Changing a minibinder against a DegV family protein

The target was a DegV family protein from Mycoplasmopsis felis.

Target sequence: MKNIAIVVDSSCGLTENQAKKLDLFYLPLMIEVDGKVYREGIDVSSENLFEVFTLKSSKATTSATPIGYASELFTELSKKYDYIVVFPISQYLSSQYKFLKTLEKDFDKLRIIESVNISFTILEQINRFKDIYSKTQDIQKAIDECSNEIMN

Starting binder sequence: SDEEFDKILREAGIDPKVVKQIKRILRKFKKKKNMTEDEFKKFLAKNFGSPIFLKLFDEEVIKKLFKVFN

Every structure here was predicted, and every statement about binding was inferred from those predictions rather than measured.

1. The first candidate carried E59N, in the binder's fifth helix, and the modelled interaction stayed about as strong as in the starting design. Glutamate had rested against target K56, whereas the shorter, neutral asparagine lay against target L55. Elsewhere, binder Q21 gained a hydrogen bond to target T121. A negative charge beside that lysine apparently mattered little, and the starting design remained the current lead.

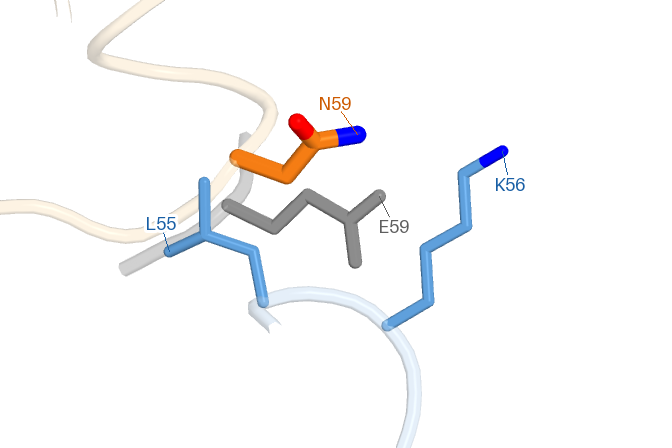
E59N beside target L55 and K56, with the old side chain in gray, the new one in orange and the target's residues in blue. Only one of the repeated predictions is pictured each time, with dashes for its possible hydrogen bonds; only those that persist from model to model count as bonds in the text.

2. Pairing D15G, in a binder loop, with E59L left the modelled interaction essentially unchanged. Glycine, which has no side chain, gave up the aspartate's contact with target Y92. Leucine touched target K56 as glutamate had, and binder Q21 again bonded to target T121. Either both changes were tolerated or their effects cancelled; neither was kept.

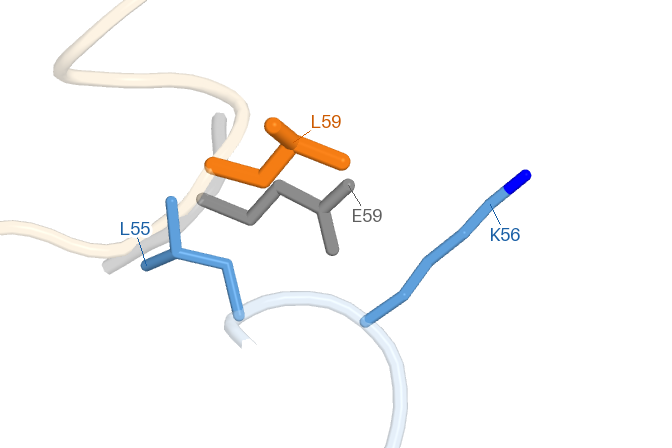
E59L near target L55 and K56.

3. F48L, in the third helix, made no appreciable difference to the modelled interaction. Phenylalanine had leaned on target I118, which the smaller leucine only grazed. Contacts from binder V18 to target Y92 and from binder S50 to target L49 also disappeared. The ring seemed dispensable when another hydrophobic side chain replaced it, and the current lead stood.

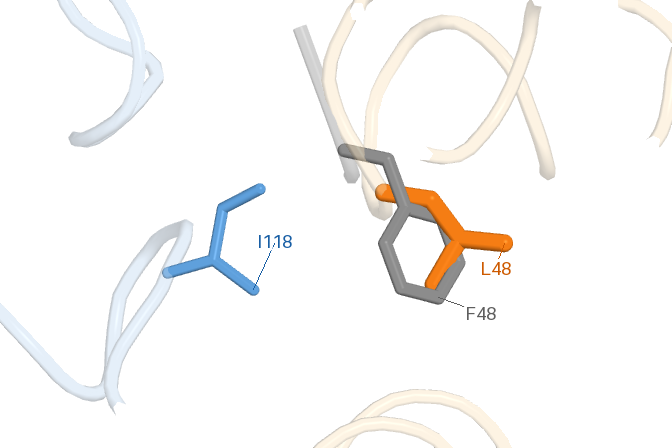
F48L next to target I118.

4. With I25V in the second helix, the modelled interaction held level. Isoleucine had spanned target I118 and F120, while valine, one carbon smaller, reached only F120. This hydrophobic patch appeared to tolerate a little trimming, but the change was not carried forward.

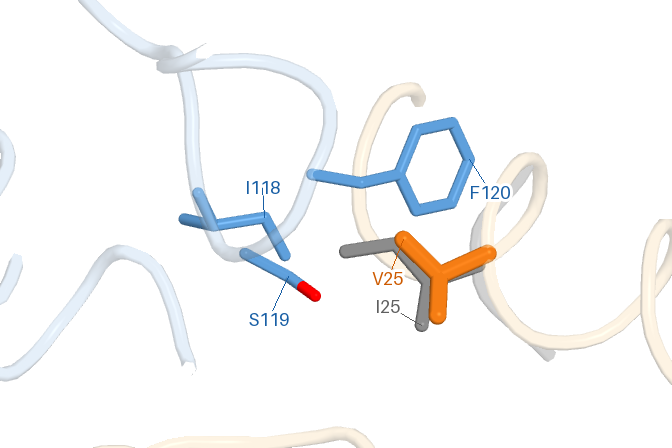
I25V with target I118, S119 and F120.

5. This candidate combined K17I in the second helix with I52E in the fourth, and the modelled interaction became far weaker. Binder K17 had touched target Y92, and binder I52 had nestled among target S11, I89 and I118. The candidate could not be placed reliably on the target, so its new contacts were unknown. A plausible cause was the cost of stripping water from a charged glutamate in a largely hydrophobic site, although K17I could have contributed. Both changes were dropped.

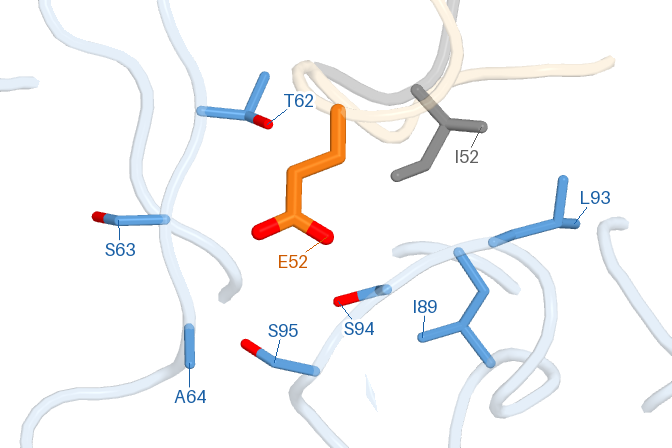
I52E overlaid on the earlier design's pose, near target T62, S63, I89, L93 and S94.

6. Q21D in the second helix came together with S50P at the start of the fourth; the modelled interaction was about the same. Binder position 21 exchanged its contact with target V116 for one with I118. Proline kept the serine's packing against target E40 and L49 and added S45 and S46, but the backbone hydrogen bond to E40 was gone, consistent with proline having no amide hydrogen to donate. Gains and losses may have balanced, and the starting design was still the current lead.

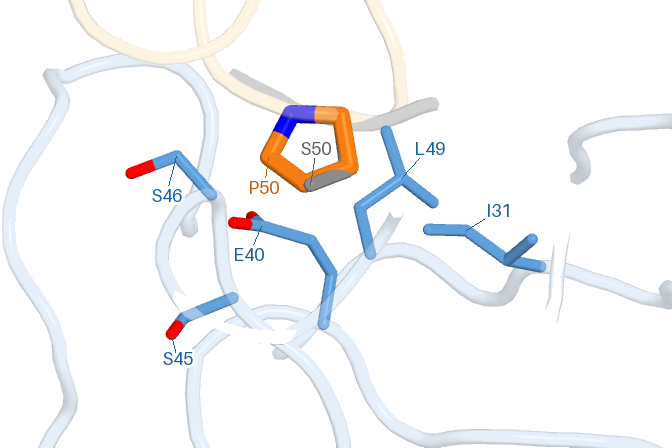
S50P among target I31, E40, S45, S46 and L49.

7. P51F, in the fourth helix, made the modelled interaction far stronger. Proline had met target L29, I31 and E40. Phenylalanine no longer touched I31, but it kept L29 and E40, extended to target T62, S63 and I89, and formed a backbone hydrogen bond to E40. Binder Q21 also bonded to target T121. The large ring probably filled space that proline had left empty, while removing proline freed a backbone amide for bonding. This candidate became the current lead.

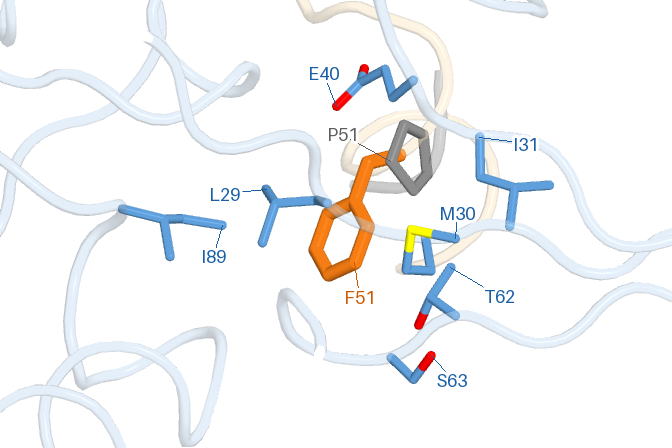
P51F surrounded by target L29, M30, I31, E40, T62, S63 and I89.

8. Adding R24L, in the second helix, neither strengthened nor weakened the modelled interaction appreciably. Arginine had touched target T121 and formed a salt bridge with target E124. Leucine merely brushed target F120, and binder I52 picked up a contact with target L93. The salt bridge seemed to be worth little, as is common when water competes for both charges. The current lead kept its arginine.

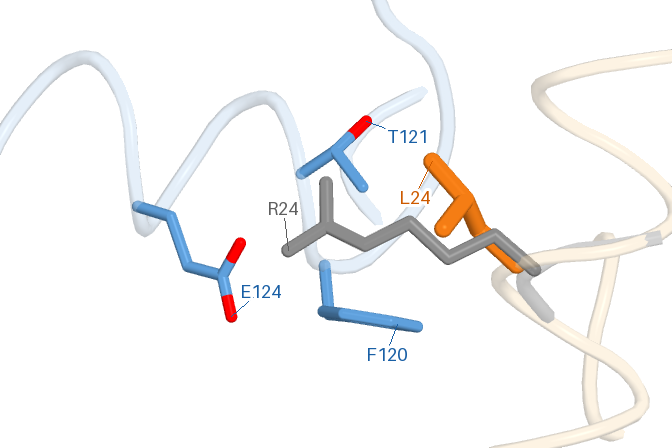
R24L beside target F120, T121 and E124.

9. K55F, in the fourth helix, weakened the modelled interaction. In the current lead, lysine both lay against target L93 and hydrogen-bonded to its backbone. Phenylalanine preserved the packing, but its side chain has no donor. Losing that bond was the likely cost, and the lysine was retained.

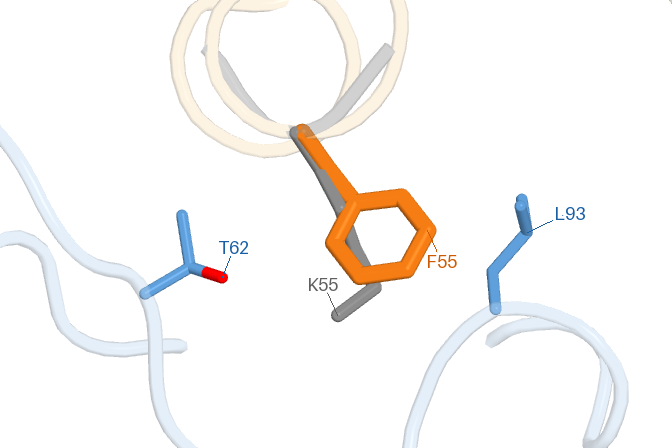
K55F near target T62 and L93.

10. After K42F in the third helix, the modelled interaction was much as before. Lysine and phenylalanine each rested on target F50, and the candidate gained a hydrogen bond from binder Q21 to target N117. The lysine's hydrocarbon stem may already have supplied what packing this spot offered, so a ring added little. The change was set aside.

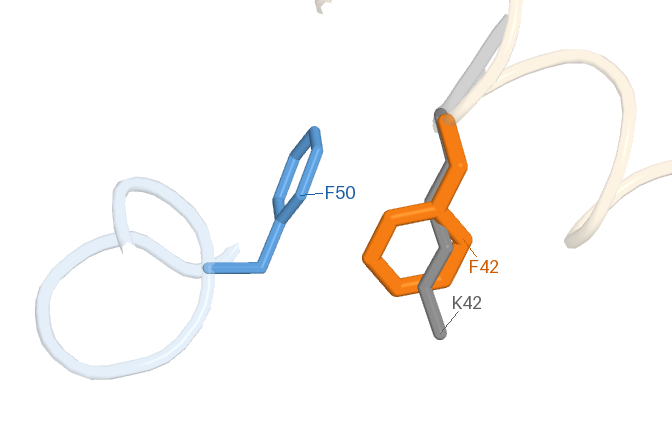
K42F next to target F50.

11. The candidate with K28W, in the second helix, had a weaker modelled interaction than the current lead. Tryptophan contacted target F120 just as lysine had, while elsewhere binder I62 lost touch with target L55. The bulky ring may have disturbed how the binder sat, but the local contacts did not explain the result. Lysine stayed.

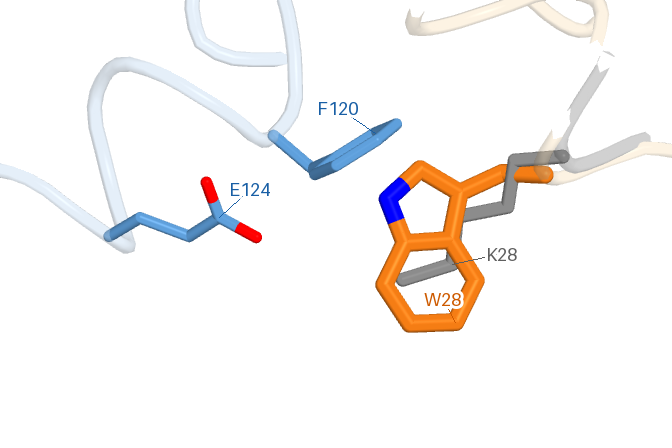
K28W with target F120 and E124.

12. When L54Y was made in the fourth helix, the modelled interaction got weaker. Leucine had fitted against target I31, F53 and A60; tyrosine kept the latter two but traded I31 for target L49. Binder D38 gained a contact with target L55, yet binder K41, I52 and F53 parted from target F50, I89 and L49, respectively. These scattered losses suggested that tyrosine was too long or too polar for the site, and it was not kept.

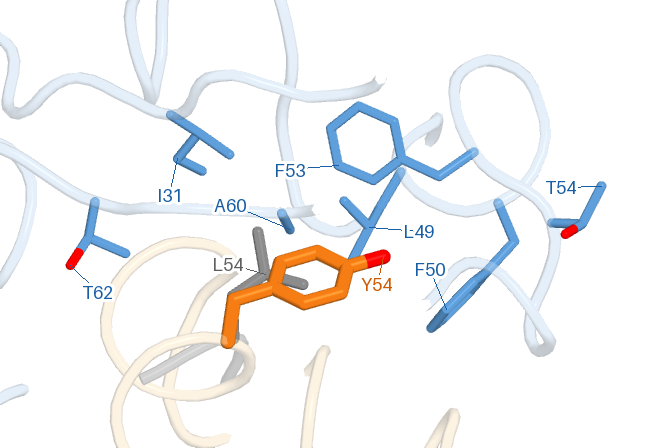
L54Y among target I31, L49, F50, F53 and A60.

13. F48E, in the third helix, gave a weaker modelled interaction. Glutamate left target I118 and only skimmed S119, and the binder shifted on the target. Binder V18 and Q21 moved against target V116. Q21 also lost target I118 and switched its hydrogen bond from target T121 to N117, while binder F29 came away from target F120. Since leucine had been tolerated here in the starting design with little contact, the charge was a likelier culprit than the missing ring. The current lead was unchanged.

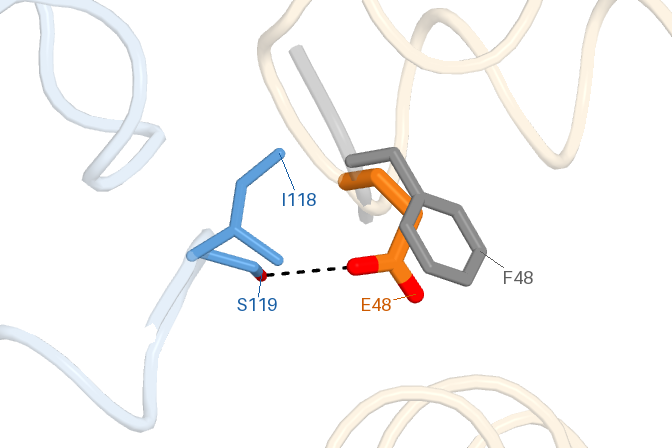
F48E beside target I118 and S119.

14. R24Y and S50P were introduced together, and the modelled interaction grew stronger. Tyrosine gave up the salt bridge to target E124 and lay across target F120 and T121. Serine had touched target L49 and made a backbone hydrogen bond to target E40; proline lost that bond but covered target I31, E40, V44, S45, S46 and L49. Binder Q21 gained packing with target V116 and T121 and a hydrogen bond to N117. Broader packing plausibly outweighed the lost polar contacts, and proline often suits the start of a helix. Neither change was tried alone, so the credit belonged to the pair, which joined P51F in the current lead.

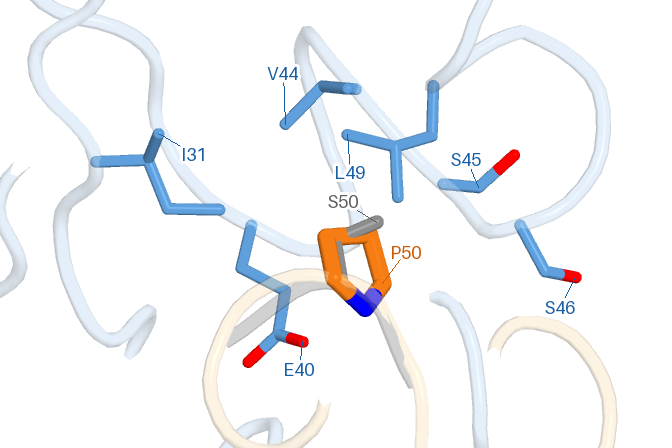
S50P with target I31, E40, V44, S45, S46 and L49.

15. With P50V, the modelled interaction became weaker. Valine restored the backbone hydrogen bond to target E40 and still touched target I31, S45 and L49, but lost the packing against E40, V44 and S46. In this background, proline's fit or rigidity appeared to be worth more than the bond, so proline remained.

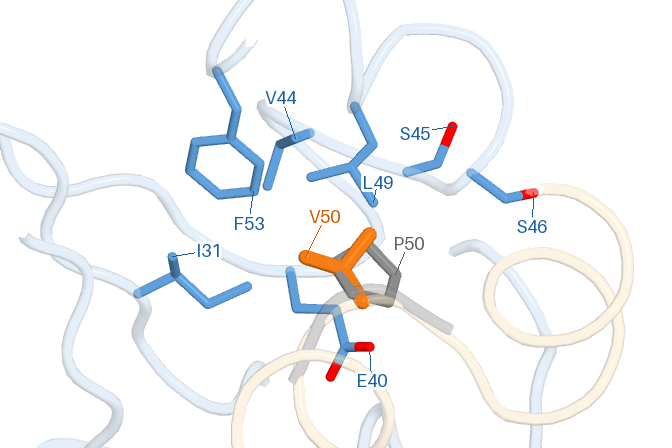
P50V among target I31, E40, V44, S45, S46, L49 and F53.

16. K41R, in the third helix, left the modelled interaction about where it was. Both long, positively charged side chains lay on target F50, and binder Y24 gained a contact with target I150. Lysine and arginine seemed interchangeable here, and the current lead stood.

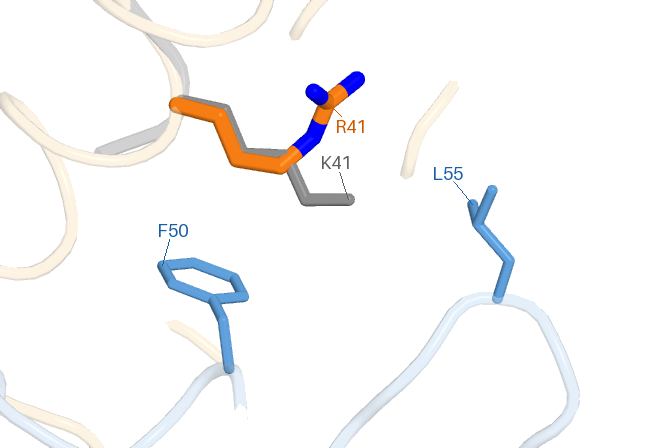
K41R near target F50 and L55.

17. The L56I candidate, changed in the fourth helix, roughly matched the current lead in modelled strength. Isoleucine met target L93 as leucine had, although binder Q21 lost its packing with target V116. Moving the side chain's branch point apparently mattered little, and leucine was retained.

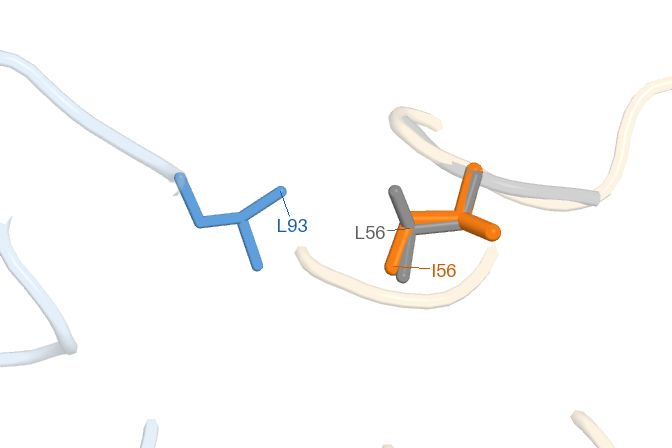
L56I next to target L93.

18. F29R, in the second helix, strengthened the modelled interaction. Arginine lay against target F120, as phenylalanine had. Binder Q21 gained a hydrogen bond to the backbone of target I118, binder K41 reached target L55, and binder F51 took over the contact with target I31 from P50. A positive side chain can interact favorably with an aromatic ring, but the contacts did not establish that, and the benefit may have come from the adjustments elsewhere. The change was kept.

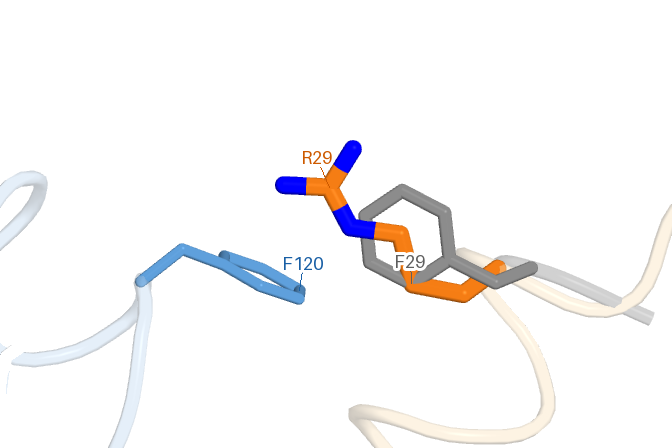
F29R beside target F120.

That last candidate was the best overall. It carried R24Y, F29R, S50P and P51F, its interface was predicted with confidence, and its modelled interaction was far stronger than that of the starting design.

Final binder sequence: SDEEFDKILREAGIDPKVVKQIKYILRKRKKKKNMTEDEFKKFLAKNFGPFIFLKLFDEEVIKKLFKVFN

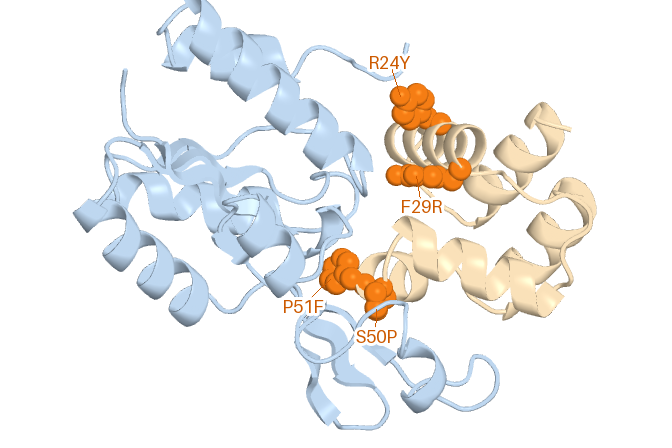
The whole final complex, with the target in pale blue, the binder in pale orange and the side chains changed by R24Y, F29R, S50P and P51F as orange spheres.

For this target, the predictions favored a closely fitting, mostly hydrophobic fourth helix in the binder. The clearest gain came from phenylalanine at 51, which in the final design reached target L29, I31, T62, S63, I89 and S94 while its backbone bonded to E40. Around it, the preferred binder had proline at 50 against target V44 to S46, isoleucine at 52 among target I89, L93 and I118, and leucine at 54 against target I31, F53 and A60. Target L93 was best served by a hydrogen-bond donor at binder position 55, with leucine or isoleucine at 56.

In the second helix, the predictions favored surrounding target F120 with binder Y24, I25, K28 and R29, though the tyrosine's support came only alongside P50. Binder Q21 supplied hydrogen bonds to target V116, N117, I118 and T121. The third helix covered target F50 and did best with a hydrophobic residue at 48, near target I118. Binder positions 41, 42 and 59 were indifferent to the changes tried. The predictions argued against a negative charge at 48 and probably at 52, and against tryptophan at 28, tyrosine at 54 or phenylalanine at 55. Aromatic rings seemed useful where they reached new surface while leaving the neighboring contacts intact.